The target was a DUF4242 domain-containing protein from Halobacteria, and the binder was an 89-residue minibinder.

Target sequence: MTDQDLIDFGIWRRMNEDVTTEEAKRDALEASQGAIAELREEGLEVEWVRTDVLEDPDDDTDCAYCHYRASSEEVIREHSERAGLPVTELTRMDDQFDRSDLE

Starting binder sequence: SVVEKMEIVLEEFEKKIKEGASKEELKKIQLEAYLLMEELIELKKENPSEEIIKIIKRVFYQFARLNFDLYKKYDGFKTFSISSKDVNN

Predicted complex (target, then binder):
Amino acid sequence: MTDQDLIDFGIWRRMNEDVTTEEAKRDALEASQGAIAELREEGLEVEWVRTDVLEDPDDDTDCAYCHYRASSEEVIREHSERAGLPVTELTRMDDQFDRSDLE
Amino acid sequence: SVVEKMEIVLEEFEKKIKEGASKEELKKIQLEAYLLMEELIELKKENPSEEIIKIIKRVFYQFARLNFDLYKKYDGFKTFSISSKDVNN
């Protein structure tokens, strides 16, 4: 089954503003979910898996490291554009393990 | 110290990724870094000074960055991750 499987993507985002506040996190989440819903109406599946907010030690810019699933890189880029979220780097990835997976 | 060990392991991780080391070797280094990250989070809980928190955030960023670089270079490589909630809060 190759034509309906979702691919895992890692997205590195250098954010242009402080994203550590609860208001900023809520706004980003709402924008992301709205874009996912729009794309699903168009027949394009996008699944959010997790996001890690990171502080770059060498400058004041916050980063986000996101894990999404989608049918193609183009769909990931379209989602980010609609959500108003930057895409600094994008790569295919596989699932990640965390502490719950090791328990 | 655990901080010094982590810094050494992350330097080795970066070097081996750039050299194109085997997945087997990289997985061992990655696992070592993951376990040290867990120890650092525990250190933060025991001694939540501003300096310790800053160090942990720095190494967490470095670890996340290296895992991302690993994905860019290797197909089908799973990674270990730690929740940013454990680091940032």

Every structure and every outcome below was computed: a structure prediction model's interface score, not a laboratory assay, decided how each variant compared.

### Round 1: A64S

Seemingly, the predicted affinity of the A64S variant was the same as that of the starting design, the best design so far. A64 sat on the binder's third helix, packed against the target's W12 and L54. S64 kept both contacts. Alanine and serine are close in size, which probably explains the small effect. The backbone of the binder's G76 also gained a hydrogen bond to the target's D94, without a visible benefit. The mutation was not carried forward.

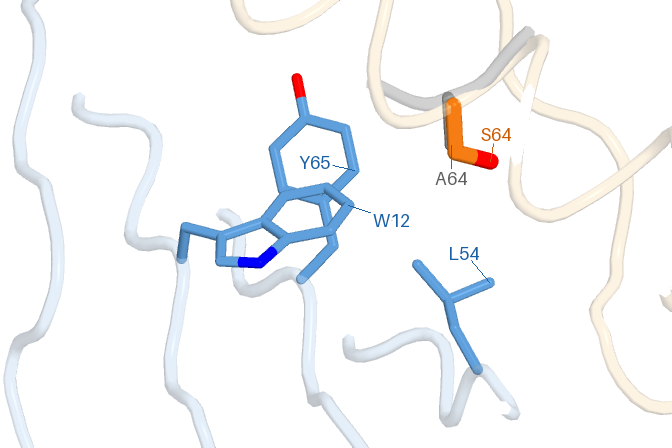
Close-up of A64S, with the old side chain in gray, the new one in orange and the target's W12, L54 and Y65 in blue. Here and below, any dashes link polar atoms that lie close in one sampled model; the text follows the consensus of the predictions, so the two can differ.

### Round 2: T79G/I82V

T79G and I82V were looked at together, and the predicted call was that the pair enhanced binding. Both residues sat in the loop before the binder's last helix. T79 had paired backbone to backbone with the target's F97; G79 did so with both D95 and F97. I82 had only grazed R50 and D52 of the target, whereas the backbone of V82 hydrogen-bonded to R50. The binder's Y71 also gained a hydrogen bond to the target's Q96 and packing on its Y65. The added polar contacts may account for the gain, but the two mutations were not separated. Both were carried forward.

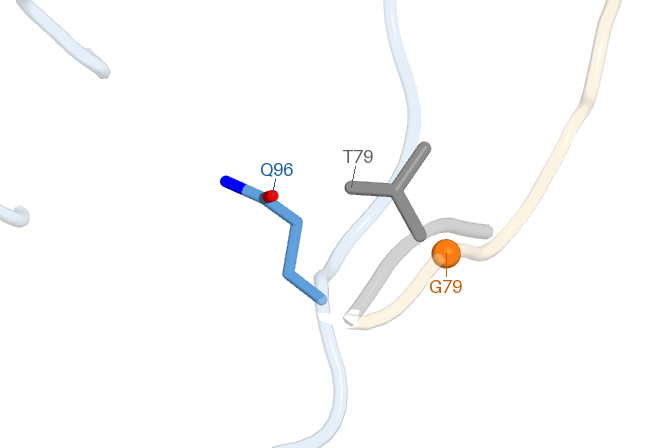
Close-up of T79G, with the target's Q96.

### Round 3: G79V

The expected effect of G79V on affinity was none. In the best design so far, G79 paired through its backbone with the target's D95 and F97. V79 kept the pairing with F97, lost the one with D95, and laid its side chain on Q96. Elsewhere, the binder's K78 gained a salt bridge with the target's D94, while Y34 lost its packing on L102 and F60 its packing on D52. These gains and losses plausibly offset one another. G79 was retained.

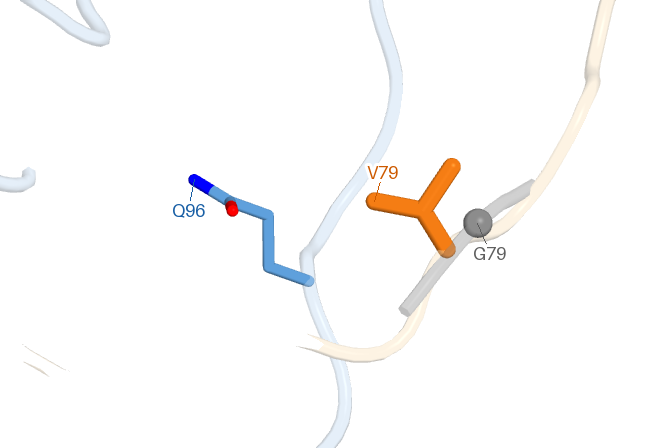
Close-up of G79V, with the target's Q96.

### Round 4: R65I

It seemed that the R65I variant would bind the target far less strongly than the best design so far, as the model predicted it. R65, on the third helix, packed on the target's W12 and formed a salt bridge with its E89. I65 still packed on W12, but an uncharged side chain could not pair with the acid. Loss of that charge pairing is the likeliest reason for the large drop, although some packing by the binder's Y34, F60 and Y71 was lost too. R65 stayed.

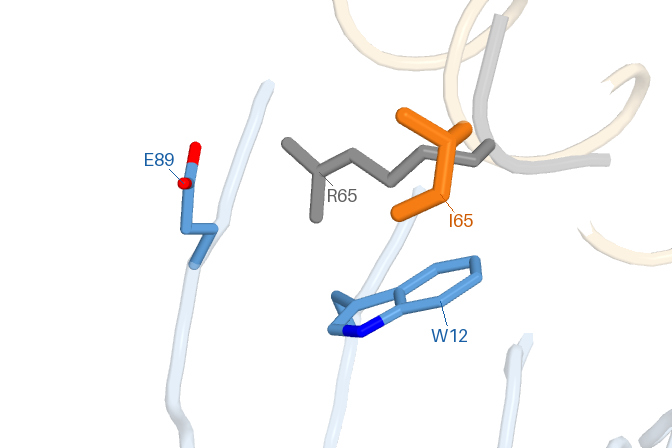
Close-up of R65I, with the target's W12 and E89.

### Round 5: A64S

Against the best design so far, which now carried G79 and V82, the A64S variant won on predicted affinity. This was the mutation of round 1 in a new background. Here A64 packed only on the target's L54, and S64 touched both L54 and W12. The recovered contact with W12 may have helped, though the binder's Y71 lost its packing on Y65. Why the same change had tied earlier is not settled by the contacts. S64 was carried forward.

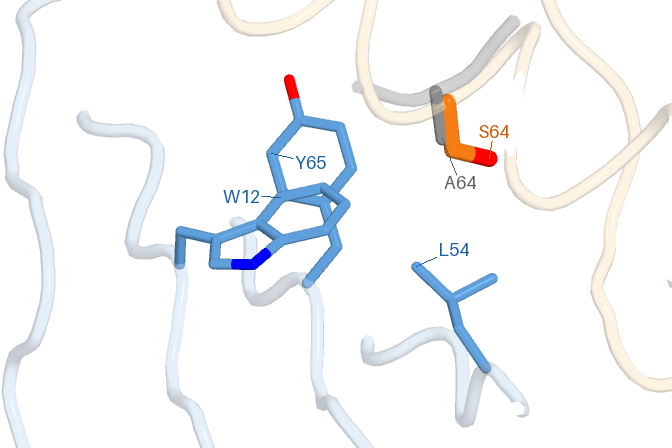
Close-up of A64S in the newer background, with the target's W12, L54 and Y65.

### Round 6: S64N/S81I

Seemingly, the predicted affinity of the variant with S64N and S81I was lower than that of the best design so far. N64 kept the contacts of S64 with the target's W12 and L54 and added Y65. In the loop, S81 had only grazed F97; I81 packed on R50, Q96 and D98 and paired with F97 through its backbone. Yet the binder's F60 lost its packing on D52, V82 its hydrogen bond to R50, and S84 its side-chain bond to the backbone of V53. The new contacts perhaps came at the expense of these older ones. Which mutation did the harm could not be told, and neither was kept.

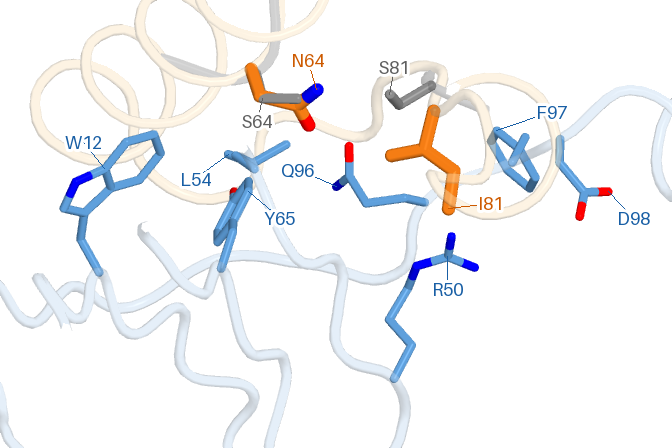
Close-up of S64N and S81I, with the target's W12, R50, L54, Y65, Q96, F97 and D98.

### Round 7: F60N

F60N was looked at next, and the predicted call was that it reduced binding by a large margin. F60, on the third helix, packed on the target's D52 and L54. N60 did little more than graze L54. A small polar side chain is a poor replacement for an aromatic ring against leucine, which probably explains much of the loss. Several hydrogen bonds from the binder's S84 and N88 to the target's D52 and V53 also disappeared. F60 was retained.

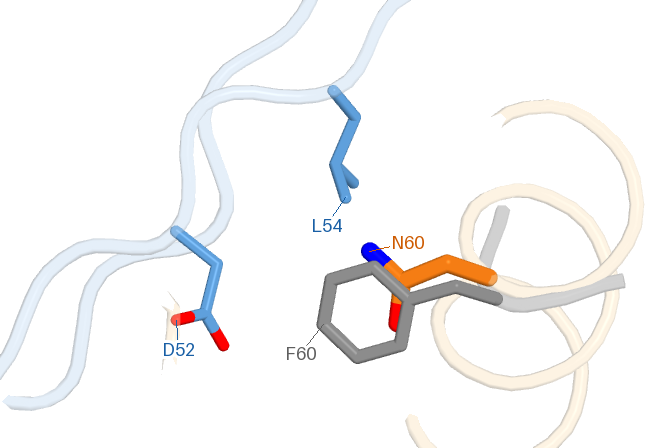
Close-up of F60N, with the target's D52 and L54.

### Round 8: S84R

The expected effect of S84R on affinity was detrimental. S84 sat on the binder's last helix, where its backbone and side chain both hydrogen-bonded to the target's D52 and its side chain also reached the backbone of V53. R84 held no lasting contact with the target, and the binder's N88 lost its own bond to V53. Arginine's charge might have suited D52, but its much greater size probably did not suit a place filled by serine. S84 stayed.

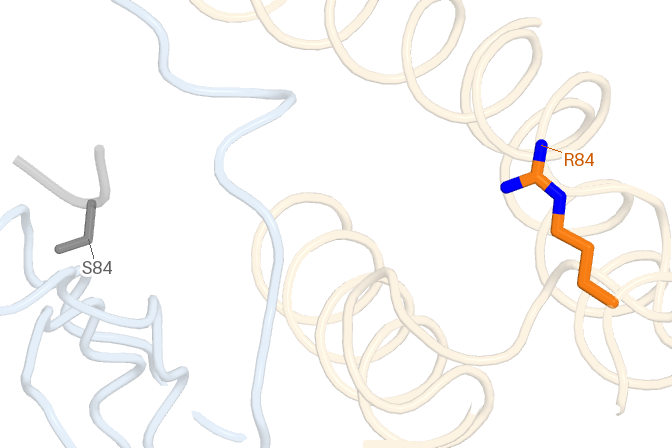
Close-up of S84R, with the old binder laid onto the new pose and no target residue near enough to be drawn.

### Round 9: Y34F/S84L

It seemed that the variant with Y34F and S84L would bind the target less strongly than the best design so far, again as a prediction. On the second helix, Y34 packed on the target's L102, and F34 packed on D98, R99 and L102. L84, by contrast, only grazed R50 and D52, and every hydrogen bond made by S84 was gone. Leucine's side chain cannot form such bonds, so the change at 84 is the likelier cause, though the pair was not separated. Neither mutation was kept.

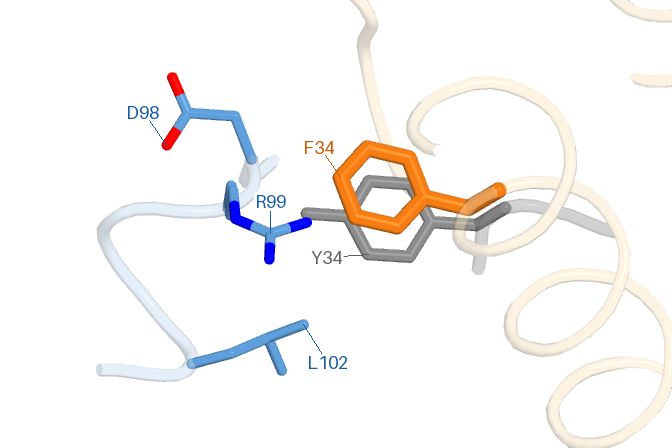
Close-up of Y34F, with the target's D98, R99 and L102.

### Round 10: V59A/R65K

Against the best design so far, the variant with V59A and R65K lost heavily on predicted affinity. K65 did as R65 had done, packing on the target's W12 and forming a salt bridge with E89. Position 59, also on the third helix, had no steady contact with the target before or after. The contacts therefore do not explain the result, and the two mutations cannot be told apart. V59 and R65 both remained.

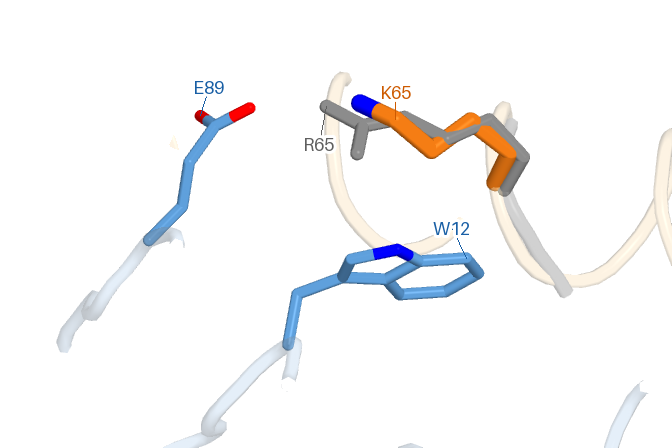
Close-up of R65K, with the target's W12 and E89.

### Round 11: K72L/S84L

Seemingly, the predicted affinity of the variant with K72L and S84L was far lower than that of the best design so far. K72, on the third helix, packed on the target's T91 and formed a salt bridge with E89. L72 kept only the packing. L84 packed on D52 but made none of serine's hydrogen bonds. Both changes replaced a polar or charged side chain with a greasy one, and the lost polar contacts probably mattered, in shares that remain unknown. Both original residues stayed.

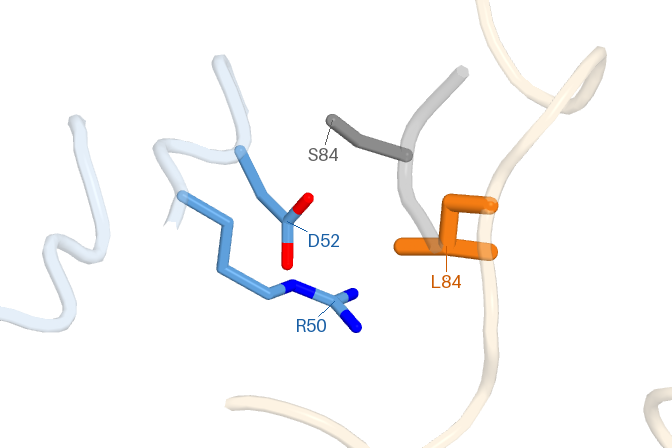
Close-up of S84L, with the old binder laid onto the new pose and the target's R50 and D52.

### Round 12: Y61E/F68L

Y61E and F68L were looked at together, and the predicted call was that they reduced binding greatly. Both positions lay on the third helix. Y61 packed on the target's W12, L54, E55, D56, P57 and C63 and hydrogen-bonded to D56; F68 covered G10, I11, W12, Y65, E89, L90 and T91. The model could place neither E61 nor L68 with confidence, so their new contacts are unknown. An acid beside the target's E55 and D56 would be expected to meet repulsion, but the share of each mutation is unresolved. Y61 and F68 were retained.

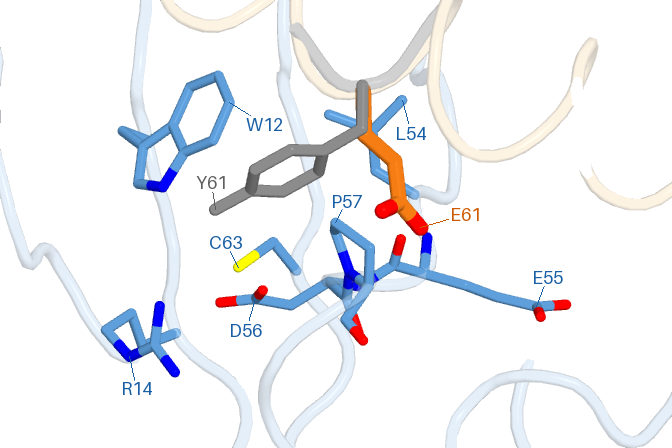
Close-up of Y61E, with the variant laid onto the earlier design's pose and the target's W12, R14, L54, E55, D56, P57 and C63.

### Round 13: S64K

The expected effect of S64K on affinity was detrimental. K64 gained a salt bridge with the target's D52 and packed on D52, L54 and Y65, but it gave up the contact with W12. The binder's F60 also lost its packing on D52, and V82 its hydrogen bond to R50. The long lysine perhaps disturbed its neighbours by more than its new charge pair was worth. S64 stayed.

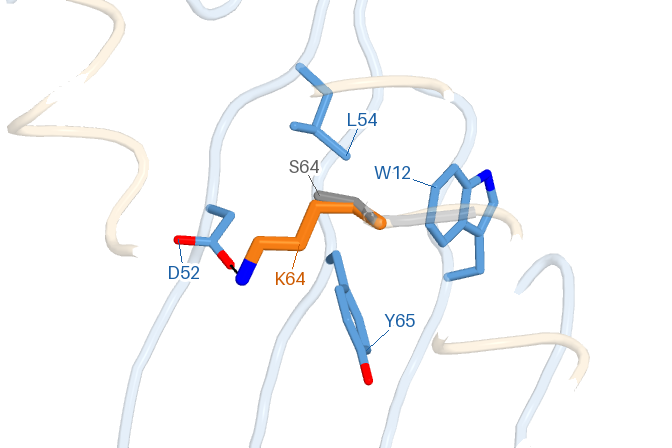
Close-up of S64K, with the target's W12, D52, L54 and Y65.

### Round 14: L31E

It seemed that the L31E variant would bind the target less strongly than the best design so far, in the model's prediction. L31, on the second helix, packed on the target's L102, and E31 had no steady contact. A charged side chain is a poor partner for leucine, which probably explains the loss. New hydrogen bonds from the binder's loop to the target's Q96 and R50 did not make up for it. L31 was retained.

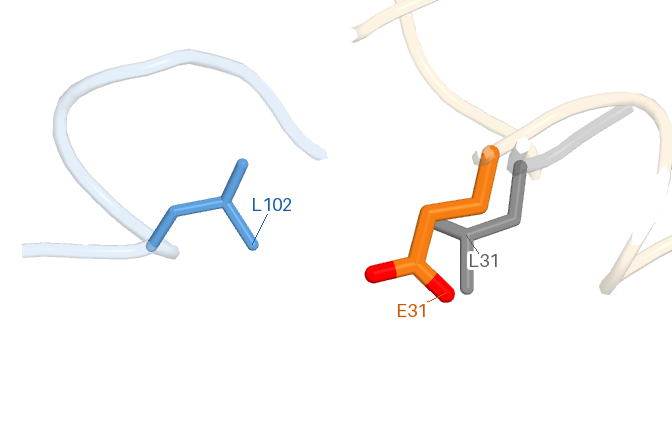
Close-up of L31E, with the target's L102.

### Round 15: L26I/F60N

Against the best design so far, the variant with L26I and F60N lost heavily on predicted affinity. Position 26, on the second helix, had no steady contact with the target in either form. N60 again only grazed L54, where F60 had packed on both D52 and L54, and contacts of the binder's S84 with D52 and V53 were lost. The loss of the aromatic ring, which had been costly alone in round 7, is the likely reason. Neither mutation was kept.

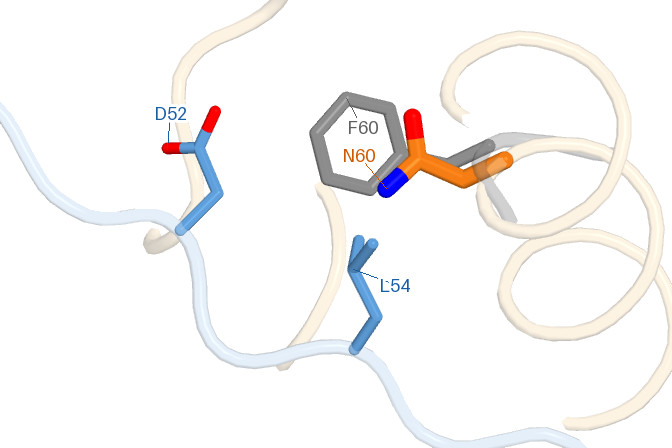
Close-up of F60N, tried here alongside L26I, with the target's D52 and L54.

### Round 16: I52L

Seemingly, the predicted affinity of the I52L variant was the same as that of the best design so far. Position 52, on the third helix, made no steady contact with the target as isoleucine or as leucine. The two side chains are equally greasy and alike in size, so a small effect is unsurprising. I52 stayed.

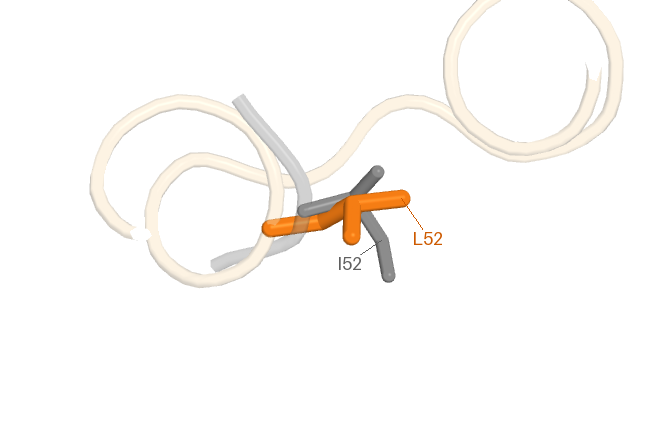
Close-up of I52L, with no target residue near enough to be drawn.

### Round 17: L31W

L31W was looked at next, and the predicted call was that it enhanced binding. The contacts do not plainly explain this: L31 had packed on the target's L102, while W31 merely grazed it. The one gain elsewhere was packing of the binder's F80 on D98. W31 was carried forward.

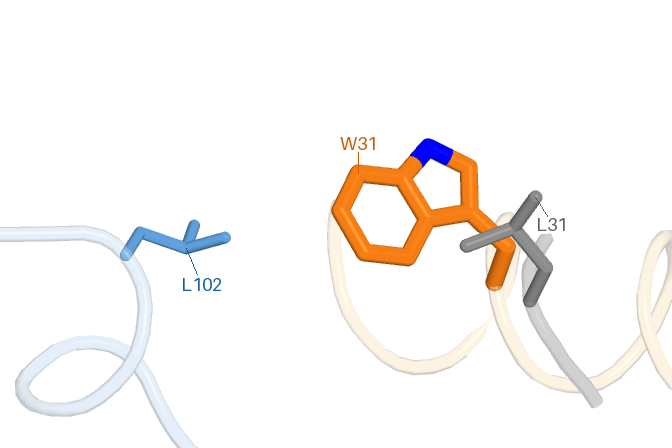
Close-up of L31W, with the target's L102.

### The final design

The best design overall was the last one, which carried L31W, A64S, T79G and I82V. It was predicted to bind far more strongly than the starting design.

Final binder sequence: SVVEKMEIVLEEFEKKIKEGASKEELKKIQWEAYLLMEELIELKKENPSEEIIKIIKRVFYQFSRLNFDLYKKYDGFKGFSVSSKDVNN

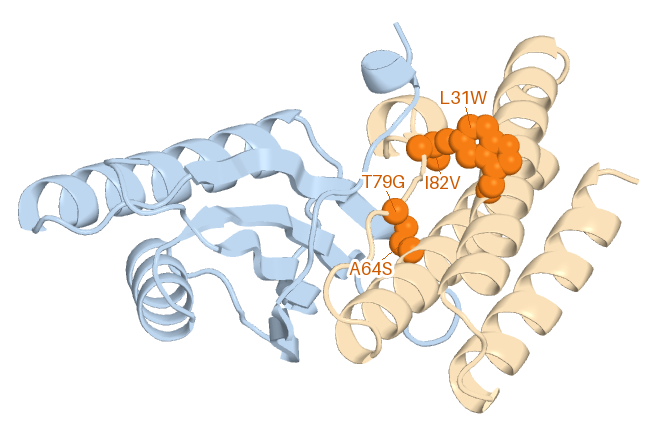
The whole final complex, with the target in pale blue, the binder in pale orange and the side chains that differ from the start as orange spheres.

### What this target wants from a binder

The predictions favored a third helix that carries most of the interface. Its aromatic residues, F60, Y61 and F68, covered the target's W12, L54 and neighbouring strand residues. F60 should stay aromatic rather than become asparagine; Y61 and F68 also look important, but were only tested together.

The same helix needs positive charge facing the target's acids. R65 and K72 both paired with E89, and K57 with E55. Losing the charge at 65 was costly, and K72L was costly alongside S84L. Even lysine at 65 did badly, though only alongside V59A. K57 was never varied.

Small residues are favored where space seems short. Position 64 suited serine, with alanine equal or worse, lysine worse, and asparagine worse in a pair. Position 84 also favored serine, which hydrogen-bonded to D52 and V53: arginine was worse alone, and leucine was worse in two pairs.

At 31, facing L102, a greasy or aromatic side chain is favored over an acid, with tryptophan best for reasons still unclear. In the loop, glycine and valine at 79 scored alike, so pairing with the target's F97 may matter more than the side chain there. The main things to avoid are uncharged residues opposite E89, small polar ones against L54, and bulk at 64 or 84.